Shaping a nanobody against a halobacterial response regulator

A glutamate on one of the target's helices sits at the heart of this site, within reach of two of the starting nanobody's binding loops. To one side lies a patch of leucine, valine and tyrosine, and the rest of the site is largely charged side chains and exposed backbone. The target is a response regulator from Halobacteria, possibly just one domain of it.

Target sequence: MTAPETDETILVADDDEEIREVIRFKLQSEASVVTAADGHECWEYLQSHREDPPSVLVLDVMMPRMNGRQVLERVRDDEAFDAMAVVVLTSIGRSDQVVEALETGATDYMNKPFSPDELLARIRRARG

Starting nanobody: QVQLVESGGGSVQAGGSLRLSCAASGQPSRLAGMGWFRQAPGKEREGVAALITVLDITYYADSVKGRFTVSLDNAKNTVYLQMNSLKPEDTALYYCAAARYFRRGRFEPERYKYWGQGTQVTVSA

Every structure and binding effect here is a prediction and may be mistaken. Residues are numbered sequentially along each chain, without an antibody numbering scheme, and that central glutamate is the target's Glu103. Each mutant is built on and compared with the parent sequence, meaning the best design so far.

1. I52M changes a CDR2 isoleucine that rests against the target's Leu102 and Glu103. Judged against the parent sequence, the mutant's predicted hold on the target is firmer. Met52 keeps both contacts, and the binder's Leu55 now reaches the target's Val99. A flexible, unbranched side chain may let the loop settle more closely onto the helix. I52M is carried forward.

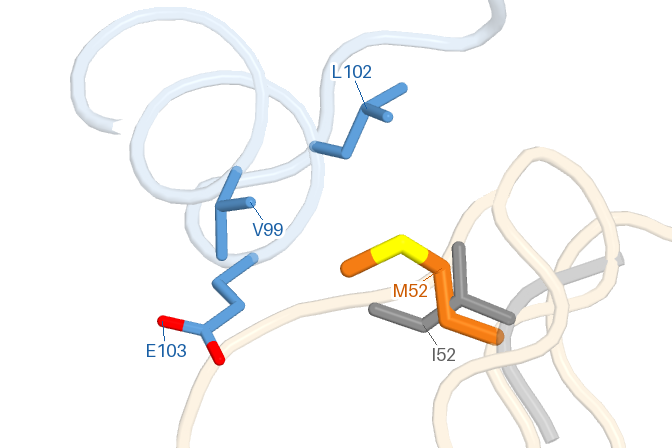
I52M beside the target's Val99, Leu102 and Glu103, with the old side chain in gray, the new one in orange and target residues in blue. The close-ups each come from a single predicted structure, whose polar contacts are dashed; the text follows the consensus of the predictions, so the two can differ.

2. The binder is changed by Y59R, replacing a CDR2 tyrosine that hydrogen-bonds to the target's Glu103. What follows for modelled binding is severe impairment, and the complex has no reliable pose. Arginine might seem a natural partner for glutamate, but the rigid ring probably positions its hydroxyl in a way that a flexible charged chain cannot copy. Tyr59 stays.

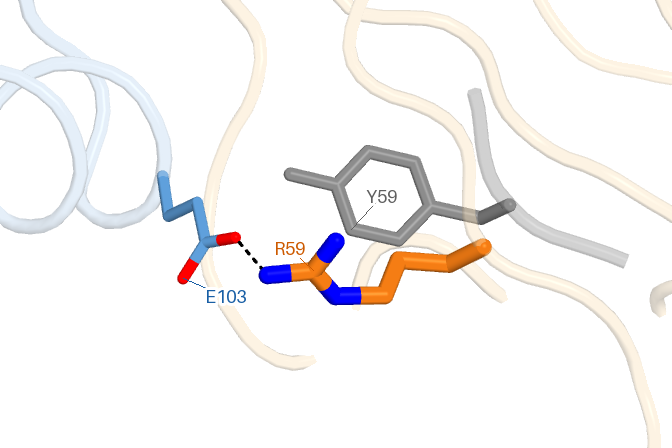
Y59R near the target's Glu103.

3. Y101Q/F102D alters two aromatic residues in CDR3. Tyr101 lies against the target's Arg76 and Gly105 and hydrogen-bonds to Asp82, while Phe102 touches Glu103 and pairs its backbone with Gly105. Once these substitutions are made, the predicted interaction is badly undermined, with no dependable placement for the binder. Losing two rings and putting a negative charge beside a glutamate could both hurt. The pair is dropped.

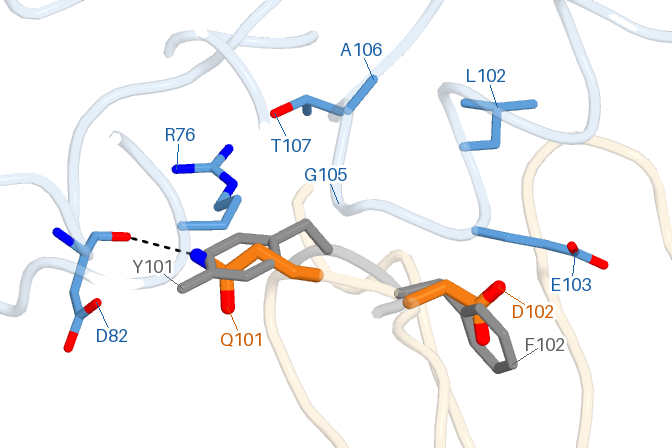
Y101Q/F102D with the target's Arg76, Asp82, Glu103 and Gly105.

4. R104P/R106V removes two CDR3 arginines. Arg104 forms a salt bridge with the target's Glu100 and a backbone hydrogen bond with Glu103, which Arg106 only grazes. Computed binding goes down. Pro104 merely brushes Glu103, and Val106 finds no lasting partner. Proline has no amide hydrogen and restricts the backbone, which may explain the lost hydrogen bond, though the valine could contribute to the decline. Neither is kept.

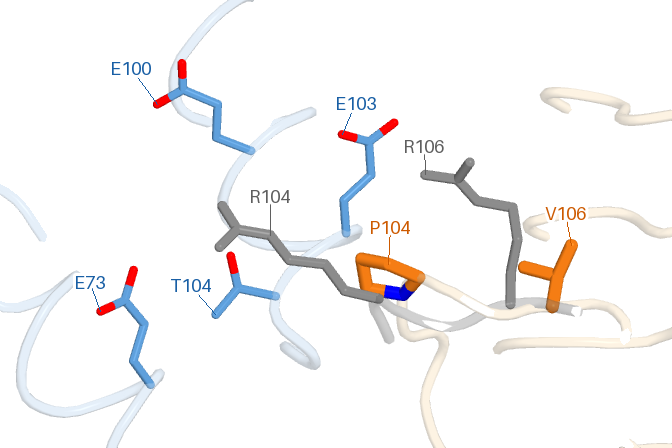
R104P/R106V near the target's Glu100, Glu103 and Thr104.

5. P28N replaces a CDR1 proline that has no stable contact with the target. Were the binder to take it on, the expected result would be essentially no change in binding. Asn28 makes only glancing contact with the target's Arg125, apparently too little to matter. The parent sequence stands.

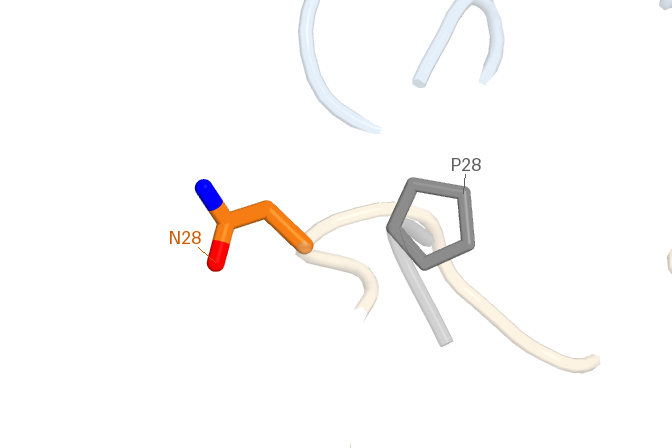
P28N, with no target residue close enough to be drawn.

6. R30D reverses the charge of a CDR1 arginine that, in the parent sequence, forms a salt bridge with the target's Asp108. The prediction is a loss in affinity. Asp30 only skims the target's Arg125, Ala126 and Gly128. An acid near Asp108 is probably unwelcome, and it makes no new salt bridge in return. R30D is set aside.

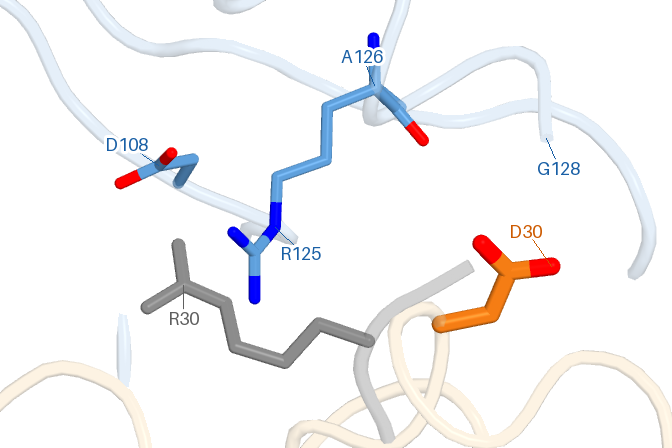
R30D among the target's Asp108, Arg125, Ala126 and Gly128.

7. Y59H/R103D touches two loops. The binder's Tyr59 hydrogen-bonds to the target's Glu103, and its Arg103 lies along the target's Arg76 and bonds to that residue's backbone. The mutant's modelled grip is far looser than the parent's, and no convincing pose emerges. Histidine may be too short to replace the tyrosine, while aspartate brings negative charge toward the target's Asp77. Either could be responsible, and both are discarded.

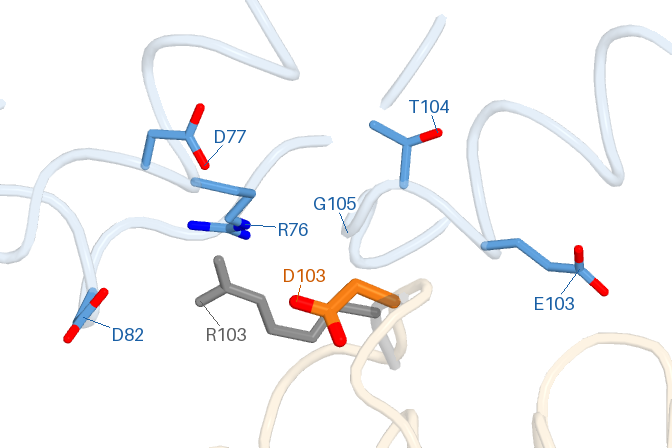
R103D near the target's Arg76, Asp77 and Asp82.

8. R30I/I57R takes an arginine out of CDR1 and puts one into CDR2. Arg30 has its salt bridge to the target's Asp108, and Ile57 leans on Val99. The predicted effect on binding is enhancement. Ile30 lightly touches the target from Arg125 to Gly128, and Arg57 retains the Val99 contact. Elsewhere, the binder's Ser29 bonds to the backbone of Arg125, its Val54 meets Asp108, and its Tyr101 settles against Asp82. The salt bridge appears dispensable, and the gain may come from better seating overall. Both substitutions join the parent sequence, with no way to divide the credit.

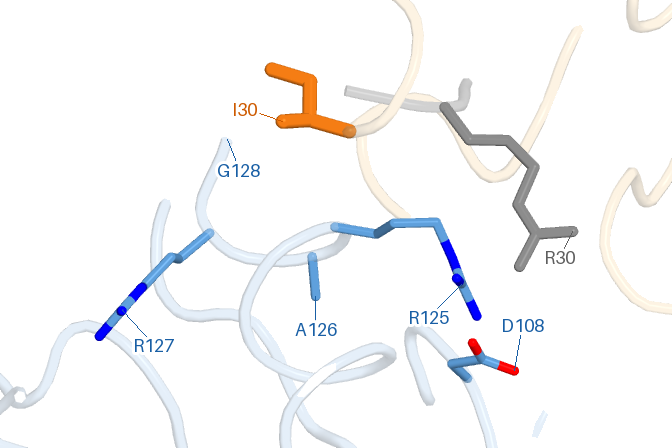
R30I beside the target's Asp108 and the stretch from Arg125 to Gly128.

9. R104L/F107L puts two leucines into CDR3. Arg104 shares a backbone hydrogen bond with the target's Glu103, and Phe107 has no consistent target contact. With both in place, the computed interaction is greatly weakened, and the binder cannot be placed with confidence. The contacts do not reveal why. Phe107 might support the loop's shape from within, but this mutant cannot separate the two effects and is not pursued.

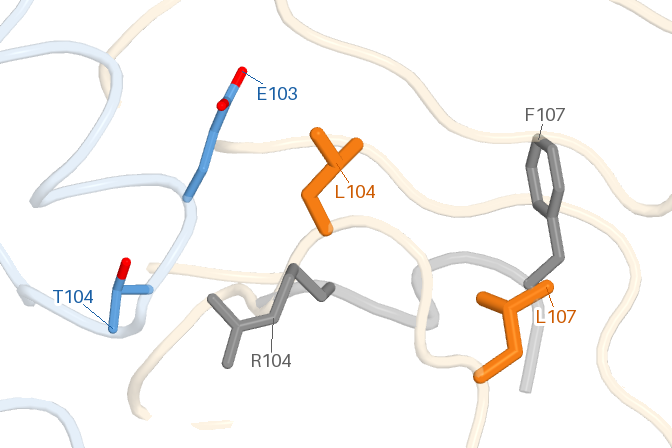
R104L/F107L near the target's Glu103 and Thr104.

10. L55A shortens a CDR2 leucine nestled among the target's Val98, Val99, Leu102 and Tyr109. Predicted binding falls sharply. Ala55 hardly reaches Leu102, and the neighboring Val54 loses its contact with the target's Tyr109. This single substitution gives a clear reading: the hydrophobic patch seems to need a side chain large enough to cover it. Leu55 is retained.

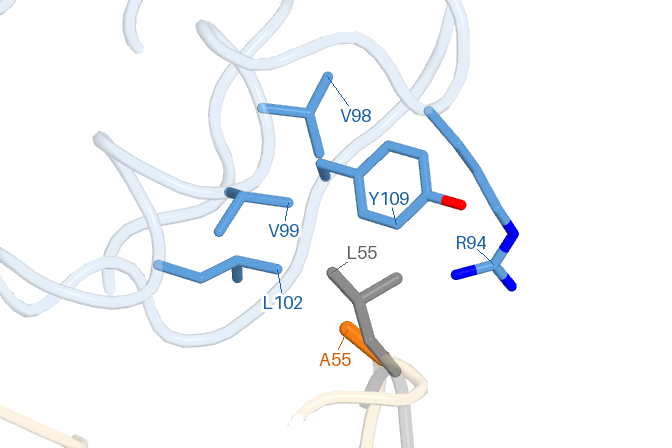
L55A facing the target's Val98, Val99, Leu102 and Tyr109.

11. R100H/F102W changes two CDR3 residues. Arg100 hydrogen-bonds to the backbone of the target's Ala83 and Ala126, while Phe102 rests on Glu103 and pairs with the Gly105 backbone. Adopting them would bring a large predicted loss of binding. Trp102 preserves both of phenylalanine's contacts, but His100 only brushes the target's Asp82 and Thr107, and the binder's Val54 leaves Asp108. Suspicion falls on histidine's shorter reach, although the bulkier tryptophan is not cleared. The parent sequence is unchanged.

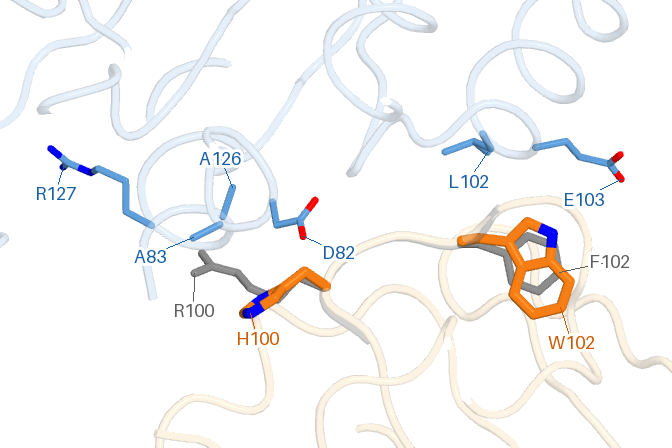
R100H/F102W with the target's Asp82, Ala83, Glu103 and Ala126.

12. P28N/S29F revisits CDR1, where Pro28 makes no lasting contact and Ser29 bonds to the backbone of the target's Arg125. This mutant shows a gain in modelled affinity. Both new residues lie against the target's Gly128, and the binder's Ile30 now presses on Arg125 and pairs with its backbone. The binder's Arg100 trades its bond to Ala83 for one to Arg127, and Val54 loses Asp108. The loop seems to fit the end of the target chain better. Since P28N alone was neutral in an earlier parent, phenylalanine or the combination is the likelier cause. Both are carried forward.

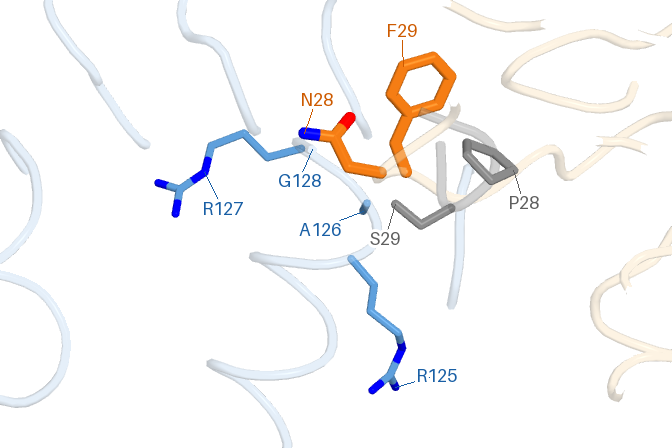
P28N/S29F beside the target's Arg125, Ala126, Arg127 and Gly128.

13. A32S/F102K pairs a CDR1 substitution with one in CDR3. Ala32 just reaches the target's Thr107, and Phe102 sits on Glu103 with its backbone bonded to Gly105. Relative to the parent sequence, the predicted hold is much looser, with no trustworthy pose. Lysine offers the glutamate an opposite charge but may lack the flat packing surface of a ring. The serine's share is unknown, and neither is kept.

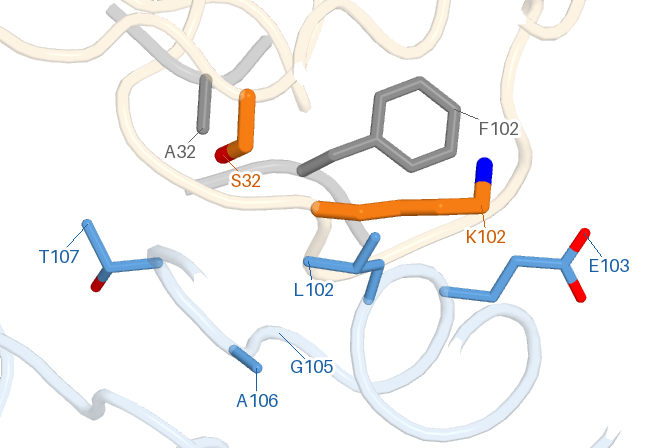
A32S/F102K near the target's Glu103, Gly105 and Thr107.

14. The binder is changed by F29L/R104F. Phe29 covers the target's Gly128, while Arg104 now bridges to Glu100 and Glu103 and bonds to the latter's backbone. What follows in the model is heavy impairment of binding. Neither new residue keeps a stable contact, and the binder's Arg100 loses its bonds to the target's Ala126 and Arg127. Leucine may be too small at 29, or a rigid ring awkward at 104. The mutant is dropped.

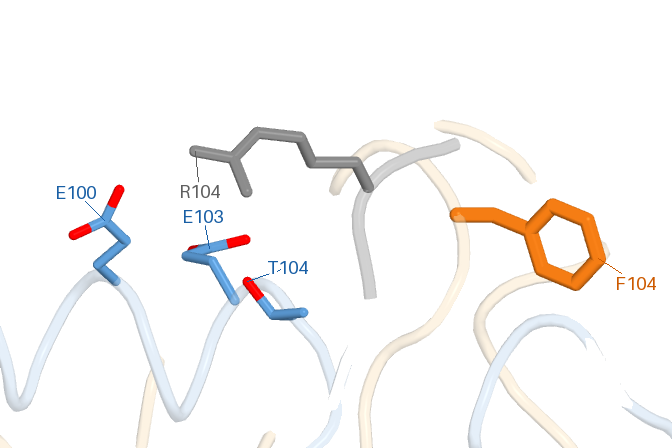
R104F near the target's Glu100, Glu103 and Thr104.

15. M52F/Y101R replaces Met52, which touches the target's Leu102 and Glu103, and Tyr101, which lies on Arg76 and Gly105 and bonds to Asp82. Once both are made, the predicted interaction is severely undermined, and the binder finds no reliable orientation. Phenylalanine could crowd the helix, and arginine could be repelled by the target's Arg76. The parent keeps both residues.

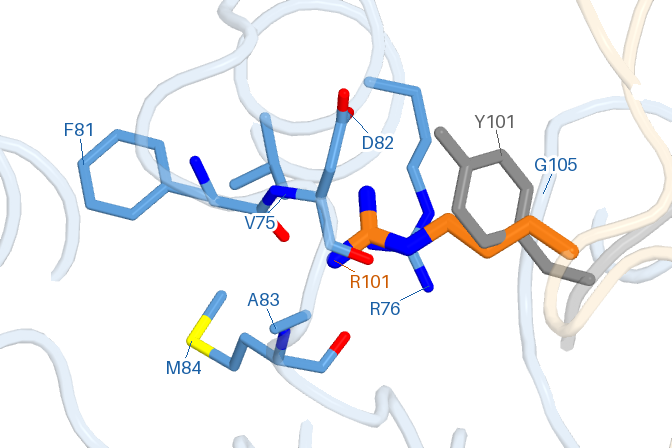
Y101R, laid onto the earlier design's pose, near the target's Arg76, Asp82 and Gly105.

16. R104L/R106S returns to two CDR3 arginines. Arg104 has salt bridges to the target's Glu100 and Glu103 plus the backbone bond to Glu103, whereas Arg106 has no steady partner. Expected binding goes up. Leu104 keeps the backbone bond and nestles against Glu103, which the binder's Met52 no longer touches, and Ser106 stays clear of the target. The backbone bond may thus matter more than the charge. R104L also featured in mutant 9, so that loss probably reflects F107L or the different parent. Both substitutions are adopted, though neither is isolated as the cause.

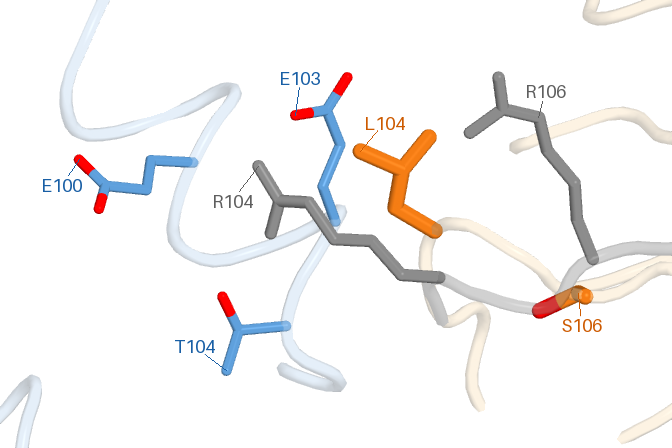
R104L/R106S near the target's Glu100, Glu103 and Thr104.

17. A32L/R103K enlarges Ala32, which grazes the target's Thr107, and replaces the binder's Arg103. That arginine lies against the target's Arg76 and Thr104, bonds to the Arg76 backbone and forms a salt bridge with Asp77. The computed result is a steep loss of binding. Lys103 keeps only the salt bridge. Leu32 presses on Thr107 and Met52 regains the target's Glu103, but Asn28 loses Gly128, and Ile30 loses Asp108 and its backbone bond to Arg125. Leucine may displace CDR1, while lysine seems to supply charge without arginine's other contacts. Neither is retained.

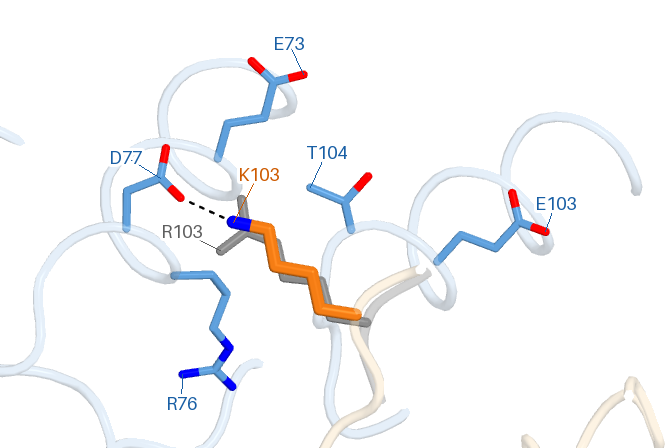
R103K with the target's Arg76, Asp77 and Thr104.

18. I30F/A32P alters two CDR1 residues. Ile30 contacts the target's Asp108, Arg125 and Ala126 and pairs with the Arg125 backbone, while Ala32 lightly touches Thr107. Predicted affinity is about unchanged. Both new residues meet Thr107, and Phe30 still touches Asp108 and Arg125, though without the backbone bond. The binder's Asn28 loses Gly128, and its Arg100 loses the bond to Ala126. Added packing seems to offset these losses, and the parent sequence stands.

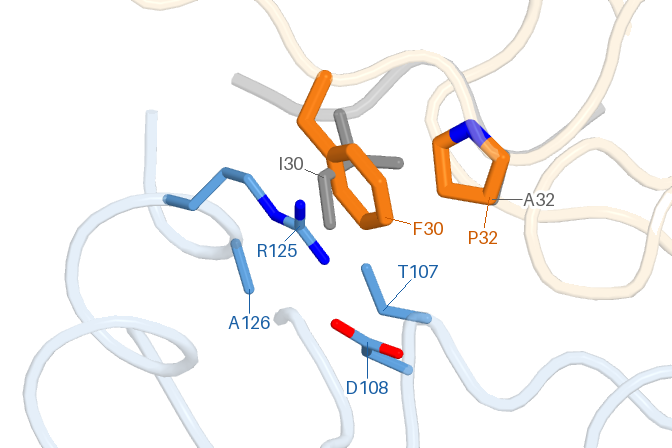
I30F/A32P beside the target's Thr107, Asp108, Arg125 and Ala126.

The best design overall is mutant 16, which carries P28N/S29F/R30I/I52M/I57R/R104L/R106S. It is predicted to bind far better than the starting nanobody, with a confidently modelled interface.

Final sequence: QVQLVESGGGSVQAGGSLRLSCAASGQNFILAGMGWFRQAPGKEREGVAALMTVLDRTYYADSVKGRFTVSLDNAKNTVYLQMNSLKPEDTALYYCAAARYFRLGSFEPERYKYWGQGTQVTVSA

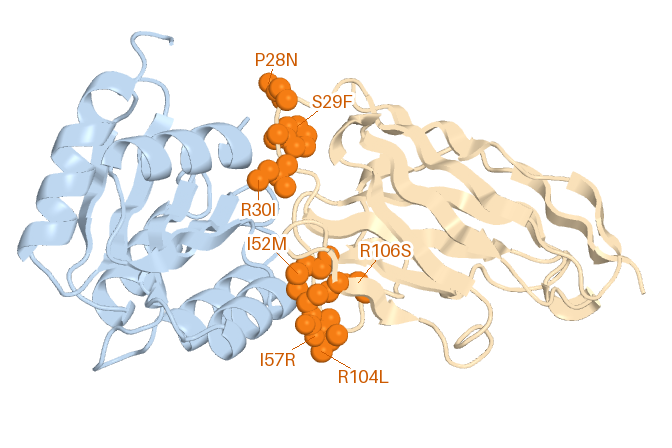
The whole final complex, with the target in pale blue, the binder in pale orange and side chains that differ from the start as orange spheres.

What does this target want from a binder? In CDR2, the predictions favor hydrophobic cover for the target's Val99, Leu102 and Tyr109, supplied by a flexible Met52, Val54 and a full-sized Leu55, with Arg57 accepted at the edge. They also favor Tyr59 as a hydrogen-bond partner for the target's Glu103. These choices at 52, 55 and 59 have direct support from single substitutions.

In CDR3, where the evidence comes from paired substitutions, the predictions favor keeping Arg100, Tyr101, Phe102 and Arg103. The two arginines reach exposed target backbone, and the two rings lie against the target's Arg76 and Glu103. Binder positions 102 and 104 pair their backbones with the target's Gly105 and Glu103, and leucine serves well at 104 alongside Ser106. In CDR1, the favored arrangement is Asn28 and an aromatic Phe29 against the target's Gly128, followed by a nonpolar residue at 30.

The predictions argue against shrinking Leu55 or placing an acid at binder position 30, and more tentatively against proline at 104 or disturbing Phe107. They also discourage trading the interface's aromatic rings for charged side chains. Although the site is rich in acids, the modelled binding improves even as salt bridges are given up, which suggests that close packing and backbone hydrogen bonds matter more here than added positive charge.